# Nanobody substitutions at a glutaredoxin interface

The target is a bacterial glutaredoxin: MRTLEIELFTSPGCPRCARLRTLVDAYAARARSGVHVCVVDVVAELDRAVELGVRATPALVVDGRLVLTGTPTPARLRSLLDERLGRSRGKRE

The starting nanobody, numbered sequentially rather than by an antibody scheme, is: QVKLQESGGGLVQPGGSLRLSCASSVPVSSILLVGWYRQAPGKQRELVAGIYRSGSTKYADSVKGRFTISRDDAKNTVFLQMNSLTTEDTAVYYCNAYLIVDGALGSYWGQGTQVTVSS

The two are predicted to dock like this:
Amino acid sequence: MRTLEIELFTSPGCPRCARLRTLVDAYAARARSGVHVCVVDVVAELDRAVELGVRATPALVVDGRLVLTGTPTPARLRSLLDERLGRSRGKRE
Amino acid sequence: QVKLQESGGGLVQPGGSLRLSCASSVPVSSILLVGWYRQAPGKQRELVAGIYRSGSTKYADSVKGRFTISRDDAKNTVFLQMNSLTTEDTAVYYCNAYLIVDGALGSYWGQGTQVTVSS
């Protein structure tokens, strides 16, 4: 089973980052398998953030591609991640 | 409020030189990364050169050896020295800055300065 790699780009003291972190953690907890979440300090990884097109925090990078910036609704986030997780799992079947 | 003001553009013959300036309303020593980008008509905006707060620099392959980015903290300004210019360097040049404001990363643009290389 391929793992959906989720990177949450954050900055220190960012309330909107904390909210997105909560939503992503809840999504990963509900997934049975195949979801990995990593929190990335944008200042420490600025070169990579720039290369990925990250221009603001919070930002969500999924399988090495920028997916969104800001904090979506829980339903919006679930829809985006479900679509990508479905592609990953479907490819294994 | 973060403001960037570009200057130094203009008309120059092939083989000539120009020096672009990006004056900042915030201390340039506090900016994480300053980039010079350019956009020719009908093309996407592309990175030309960048200078990090550390002093590390990077350049697009098309400008390596011809362009030099530098930072002057006393003048609160970032420069792009452009030598051996060709018609393919014709574009609007923009200054961009990444910095943390109120705990969030932001990216800020200047208005741009036109560079035209023509005989």
């Amino acid at each position: 089973m391929r793992t959906l790699e989720i990177e949450l780009f954050t900055s220190p003291g960012c309330p909107r980052c904390a909210r997105l972190r909560t939503l992503v953690d809840a999504y990963a907890a509900r997934a049975r398998s195949g979801v990995h979440v990593c929190v990335v300090d944008v200042v420490a990884e600025l070169d990579r953030a720039v290369e990925l097109g990250v221009r603001a925090t919070p930002a969500l990078v999924v399988d090495g591609r920028l997916v969104l910036t800001g904090t979506p609704t829980p339903a919006r986030l679930r829809s985006l991640l479900d679509e990508r997780l479905g592609r990953s799992r479907g490819k294994r079947e | 409020q973060v403001k960037l003001q570009e200057s130094g553009g203009g008309l120059v013959q092939p083989g000539g030189s120009l020096r672009l300036s990006c004056a900042s309303s915030v201390p340039v020593s506090s900016i994480l990364l300053v980039g010079w980008y350019r956009q020719a008509p009908g093309k996407q905006r592309e990175l030309v050169a960048g200078i990090y707060r550390s002093g590390s620099t990077k350049y697009a392959d098309s400008v390596k050896g011809r362009f030099t980015i530098s930072r002057d903290d006393a003048k609160n300004t970032v420069f792009l020295q452009m030598n051996s210019l060709t018609t393919e360097d014709t574009a609007v040049y923009y200054c961009n800055a990444y910095l943390i404001v109120d705990g969030a990363l932001g990216s800020y643009w200047g208005q741009g300065t036109q560079v035209t290389v023509s005989s």

All structures and binding changes described here are computed predictions, not measurements.

## CDR1 and the base of CDR3

In this binder, L33→N is predicted to reduce binding. Both side chains at this CDR1 position rest against target L46, but polar asparagine is probably a poorer partner for leucine. Binder Y52 also loses its hydrogen bond to target D47, although binder K58 gains a salt bridge with target E51. The starting nanobody remains the parent sequence.

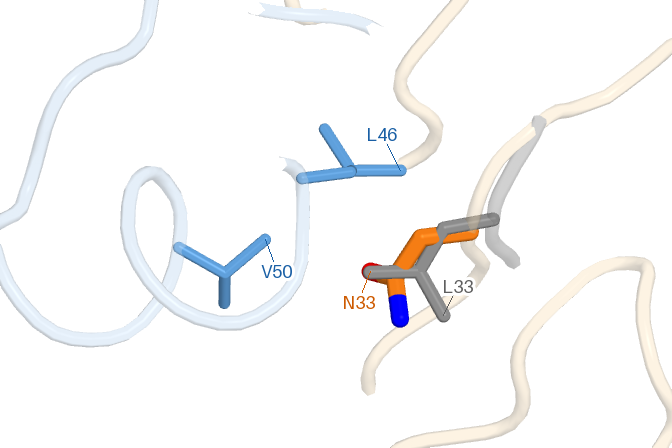
L33→N beside target L46 and V50, with the old side chain in gray, the new one in orange and target residues in blue. Dashes in these pictures mark polar contacts in a single prediction; the text follows the consensus of the predictions, so the two can differ.

The form carrying L32→A and Y98→R is expected to grip the target far less tightly. In the parent sequence, L32 contacts target V43, while Y98 in CDR3 lies against target V50 and hydrogen-bonds to target R55. This design cannot be placed reliably on the target. Lost nonpolar surface and repulsion between arginines are both plausible causes.

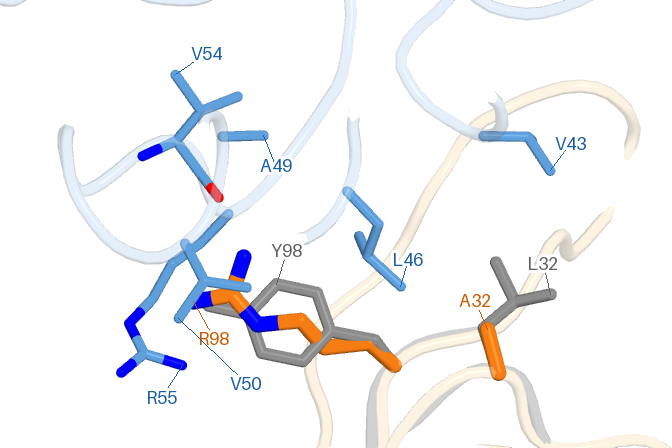
Y98→R and L32→A overlaid on the parent pose, near target V43, V50 and R55.

## The CDR3 loop

Predicted binding after G103→D and G106→P is far worse than that of the parent sequence. Originally, the G103 backbone hydrogen-bonds to target S11 and G106 grazes target R55; the new design has no dependable binding geometry. Glycine permits backbone shapes that other residues, especially proline, resist, so either substitution might distort the loop.

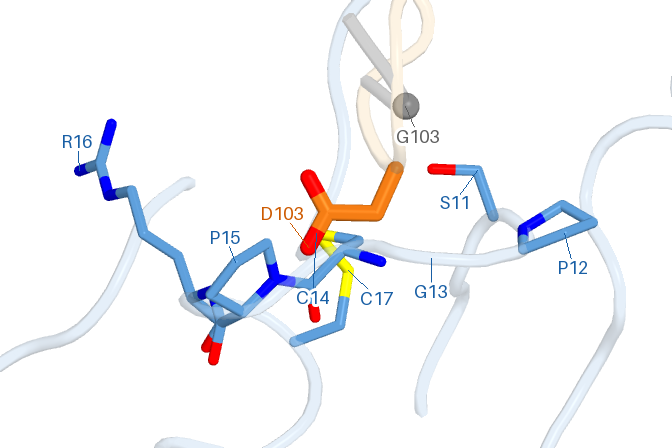
G103→D overlaid on the parent pose, beside target residues S11 through C17.

A104→E boosts modelled binding. Alanine only brushes target S11 and T57, whereas glutamate lies against target C14 and forms a salt bridge with R16 on a target helix. The longer, acidic side chain appears to exploit a positive charge that alanine leaves unused. This design becomes the parent sequence.

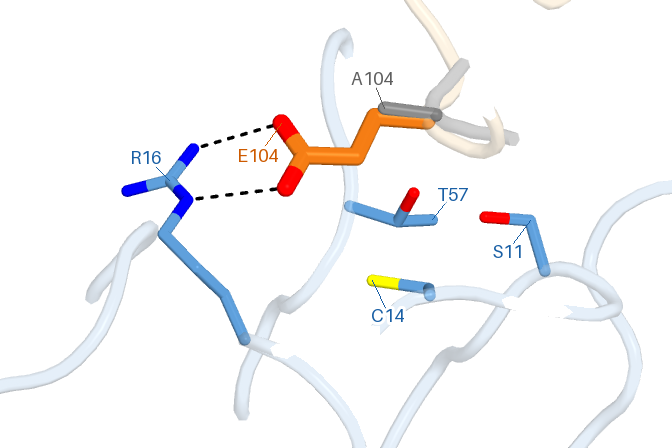
A104→E with target S11, C14, R16 and T57.

The design with R53→I and L105→Y is predicted to hold the target much less tightly. In CDR2, position 53 gives up a marginal contact with target V43. Y105 reaches more of the target, including L46 and V54, but lacks leucine's backbone hydrogen bonds to target T57. Packing of binder Y98 on target R55 and binder E104 on target C14 also disappears. The ring may be too bulky, although its effect is not isolated.

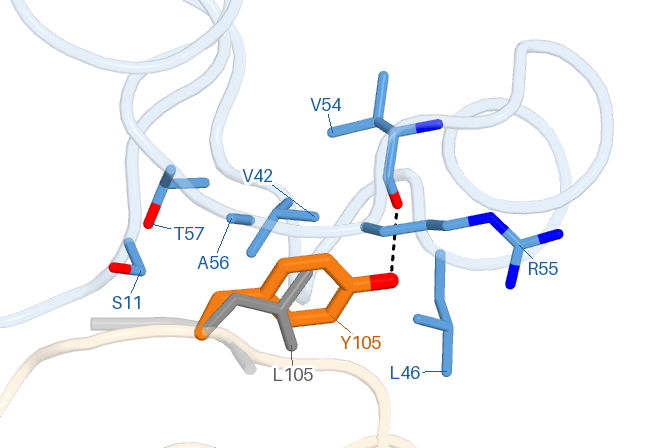
L105→Y among target V42, L46 and V54 through T57.

## Around target L46 and R55

Computed binding after L33→I is worse than that of the parent sequence. L33 now only skims target L46 and V50, and isoleucine sits more closely against that same L46. These contacts do not explain the decline.

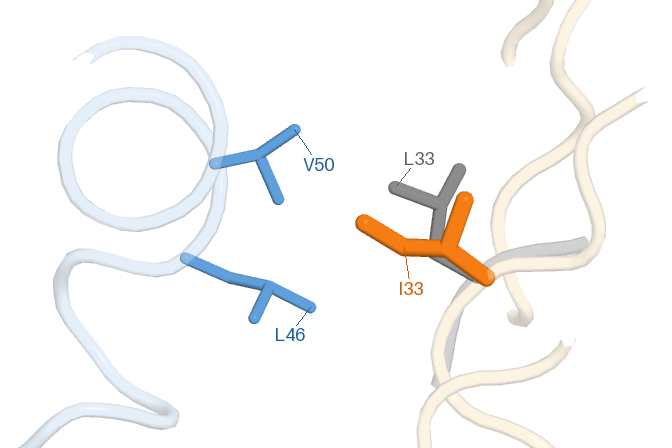
L33→I next to target L46 and V50.

Together, N96→D and L105→F reduce predicted binding. D96 turns a glancing contact with target R55 into a salt bridge, and binder W109 also meets that arginine. F105 adds contact with target L46 and R55 but retains only part of the hydrogen bonding to target T57, while binder E104 leaves target C14. The losses seem to outweigh the gains, though neither substitution is tested alone.

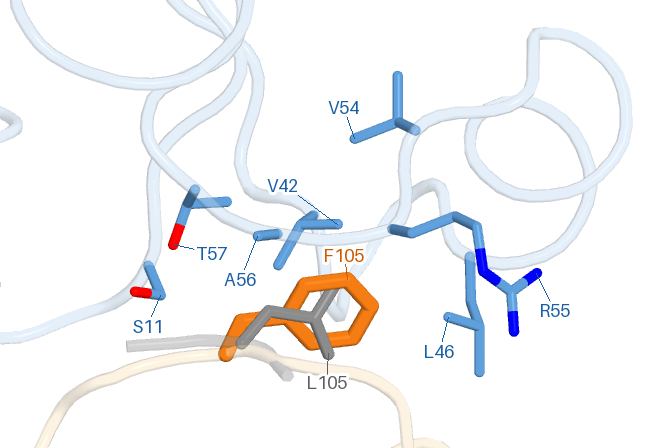
L105→F with target V42, L46, R55, A56 and T57.

## CDR3 against target R16 and T57

The E104→D form of the binder is expected to grip the target less tightly. Aspartate preserves the salt bridge with target R16 but no longer rests on target C14, and a new hydrogen bond from binder Y98 to the target V54 backbone does not compensate. Since the charge is unchanged, glutamate's extra methylene probably matters.

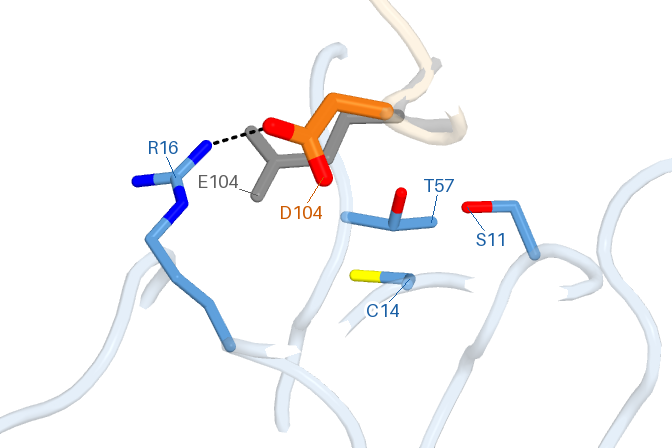
E104→D near target C14 and R16.

Modelled binding after L105→Q is far worse than that of the parent sequence. Leucine nestles among target V42, A56 and T57, with its backbone hydrogen-bonded to the threonine. With glutamine, no well-defined complex emerges, suggesting that this largely nonpolar site accommodates an amide poorly.

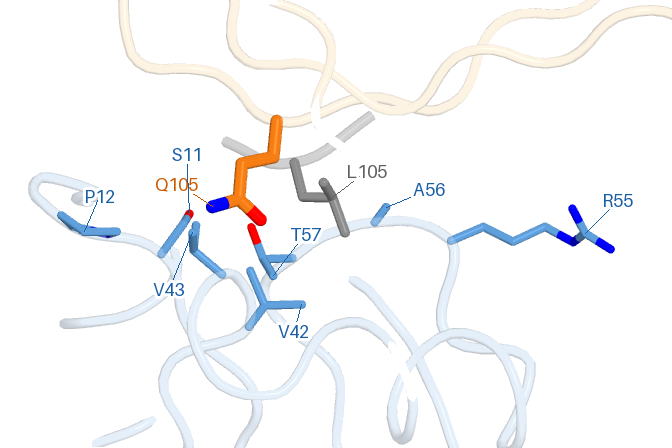
L105→Q overlaid on the parent pose, near target V42, A56 and T57.

In this binder, L105→P sharply reduces predicted binding, and its position on the target becomes uncertain. Proline lacks both leucine's reach and a backbone NH, so it would likely compromise the packing against target V42 and A56 as well as the backbone pairing with target T57.

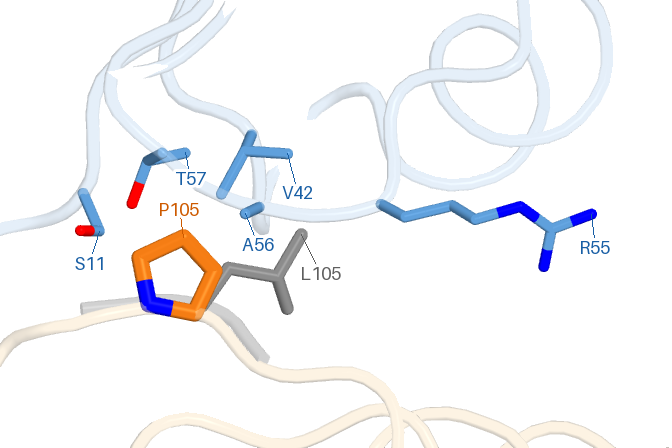
L105→P overlaid on the parent pose, beside target V42 and R55 through T57.

## The target loops at S11–C14 and V54–T57

The design carrying I31→L and G103→H is predicted to grip the target more tightly. Position 31 in CDR1 makes no persistent target contact with either side chain. H103 keeps the backbone hydrogen bond to target S11, adds one to the target P12 backbone, and lies against target G13 and C14. The contacts point to histidine, although this comparison alone cannot assign credit. Both substitutions enter the parent sequence.

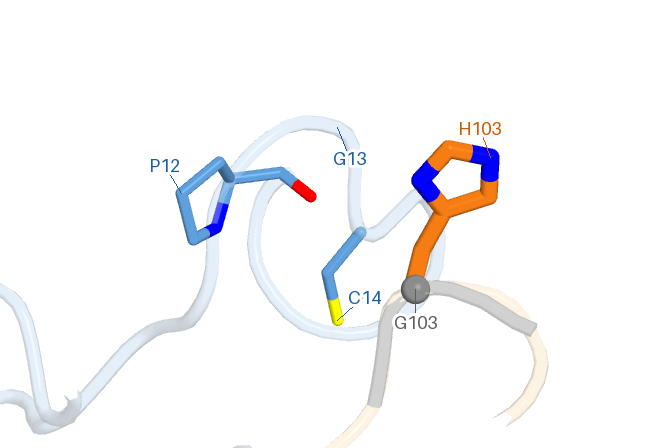
G103→H beside target P12, G13 and C14.

Computed binding after L105→I falls below that of the parent sequence. The binder shifts, and residue 105 trades target V42, A56 and T57 for L46 and V54, pairing its backbone with target R55 instead. Binder Y98 loses target R55 and binder I100 loses target V43, despite gains elsewhere such as a salt bridge from binder K58 to target D47. Isoleucine branches closer to the backbone, so shape seems to matter as well as hydrophobicity.

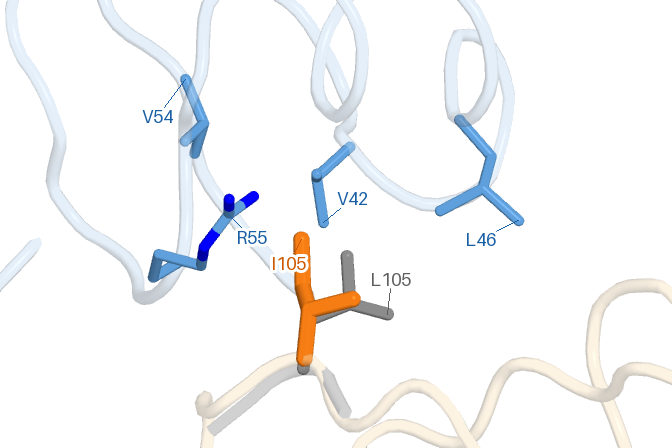
L105→I with the old binder overlaid on the new pose, near target V42, L46, V54 and R55.

The reversion H103→G reduces predicted binding. Glycine retains the backbone hydrogen bond to target S11 but forfeits the contacts with target P12, G13 and C14. Because binder L31 stays in place, this design isolates a contribution from histidine, plausibly through its ring covering the target loop.

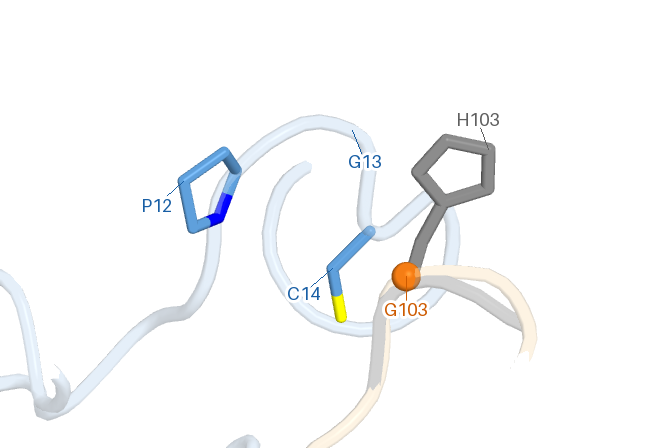
H103→G against target P12, G13 and C14.

The form with H103→S and L105→F is expected to hold the target less tightly. Serine keeps the hydrogen bonds to target S11 and P12 without covering G13 and C14. Phenylalanine spreads onto target L46 and V54 but loses the backbone-to-backbone bond with target T57. Binder Y98 and E104 part from target R55 and C14, respectively, while binder K58 pairs with target D47. Either substitution could account for the decline.

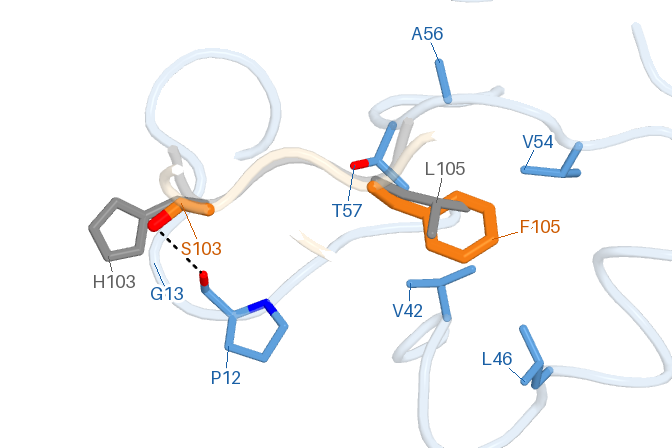
L105→F and H103→S with target P12, G13, V42, L46 and T57.

## CDR1 and CDR3 contacts

Predicted binding after L32→W is far worse than that of the parent sequence. L32 makes only light contact with target V43 and L46, and the tryptophan design yields no trustworthy placement. A lightly engaged position need not have room for a large ring, although crowding here is only an inference.

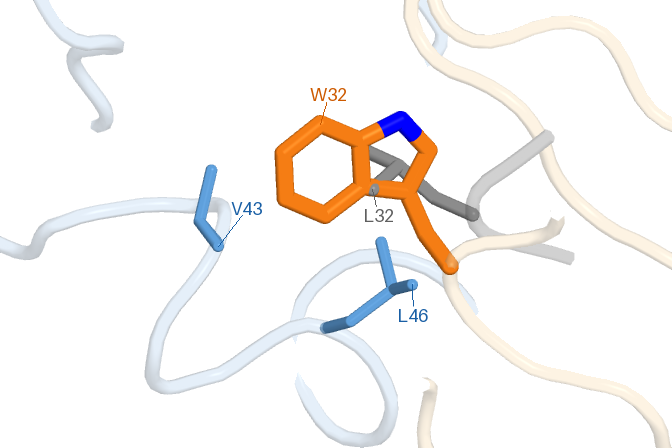
L32→W near target V43 and L46.

Combining H103→V with L105→S greatly reduces modelled binding, leaving the arrangement of the complex unresolved. Valine cannot reproduce histidine's side-chain hydrogen bond to target P12, and serine offers little to replace leucine against target V42 and A56. Their separate effects are unknown.

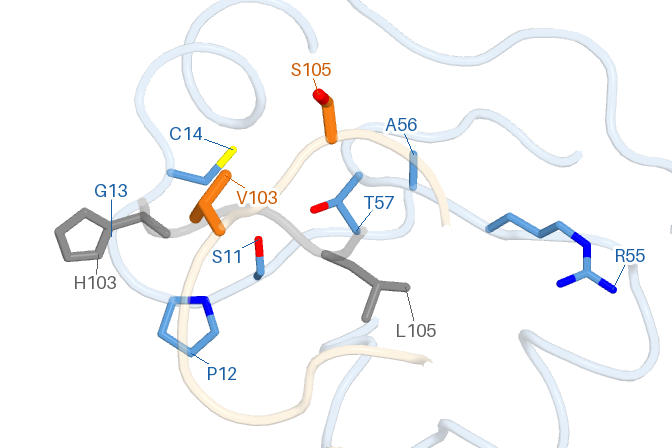
H103→V and L105→S overlaid on the parent pose, beside target S11 through C14 and R55 through T57.

The S107→R form is predicted to grip the target less tightly. Serine, in CDR3, hydrogen-bonds to target R55 through both backbone and side chain. Arginine still touches that residue but replaces these bonds with a nearby like charge, and binder Y98 loses its hold on it too. Repulsion is a likely cause.

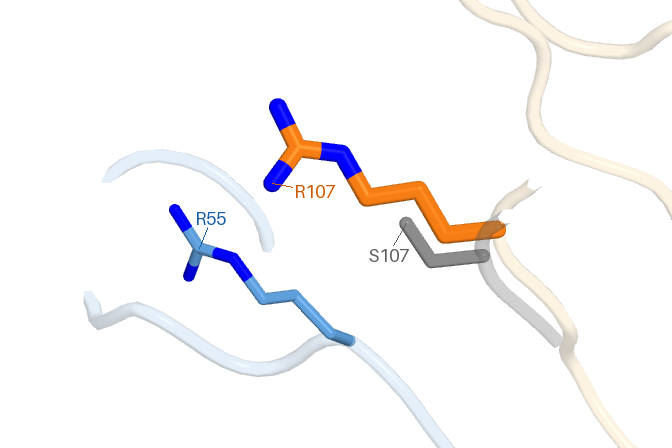
S107→R next to target R55.

## Target L46, D47 and the adjoining surface

Computed binding after Y52→R is better than that of the parent sequence. The CDR2 tyrosine leans on target L46 and D47 and hydrogen-bonds to the latter, whereas arginine forms a salt bridge with this helical aspartate. Binder L32, Y98 and L105 all gain packing against target L46, so the benefit may combine charge pairing with a closer nonpolar fit. R52 joins the parent sequence.

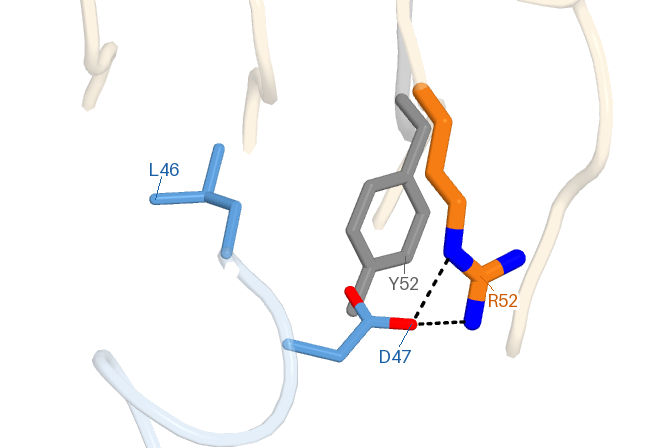
Y52→R with target L46 and D47.

In this R52 binder, L105→I strongly reduces predicted binding. Isoleucine again abandons target V42, A56 and T57 and pairs with the target R55 backbone. Binder H103 rearranges its hydrogen bonds and stops packing against target G13, while binder E104 loses target C14. The altered branching appears to pull CDR3 out of register.

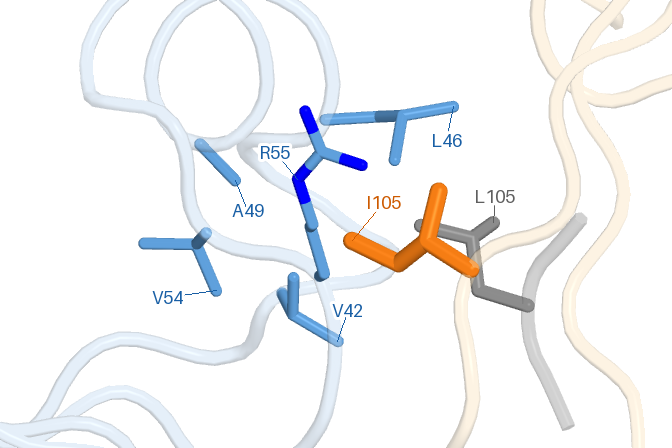
L105→I with the old binder overlaid on the new pose, among target V42, L46, A49, V54 and R55.

## The whole interface

The best design carries I31→L, Y52→R, G103→H and A104→E, and is predicted to bind far better than the starting nanobody: QVKLQESGGGLVQPGGSLRLSCASSVPVSSLLLVGWYRQAPGKQRELVAGIRRSGSTKYADSVKGRFTISRDDAKNTVFLQMNSLTTEDTAVYYCNAYLIVDHELGSYWGQGTQVTVSS

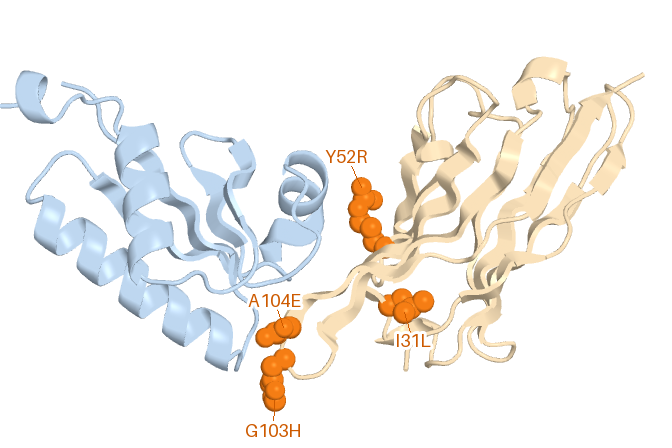
The whole final complex, with the target in pale blue, the binder in pale orange and side chains that differ from the start as orange spheres.

The predictions favor a CDR3 anchored by leucine at 105, which fits among target V42, L46 and A56 and pairs its backbone with target T57. Beside it, they favor histidine at 103 over the target S11–C14 loop and glutamate at 104, long enough to meet both target C14 and R16. Arginine at binder position 52 complements target D47. Binder L32, Y98 and I100 cover the nonpolar patch of target V43, L46 and V50, while binder Y98 and the small, polar S107 hold target R55. The value of binder L31 remains unestablished.

The predictions disfavor positive charge near target R55, a shorter acid at binder position 104, tryptophan at 32, and asparagine or isoleucine at 33. Both designs that put proline into CDR3 fare poorly, and every design that replaces L105 falls behind, whether the new side chain is polar, aromatic or differently branched. Added contacts tend not to help when they come at the cost of the hydrogen bonds to target T57 or the packing on target C14.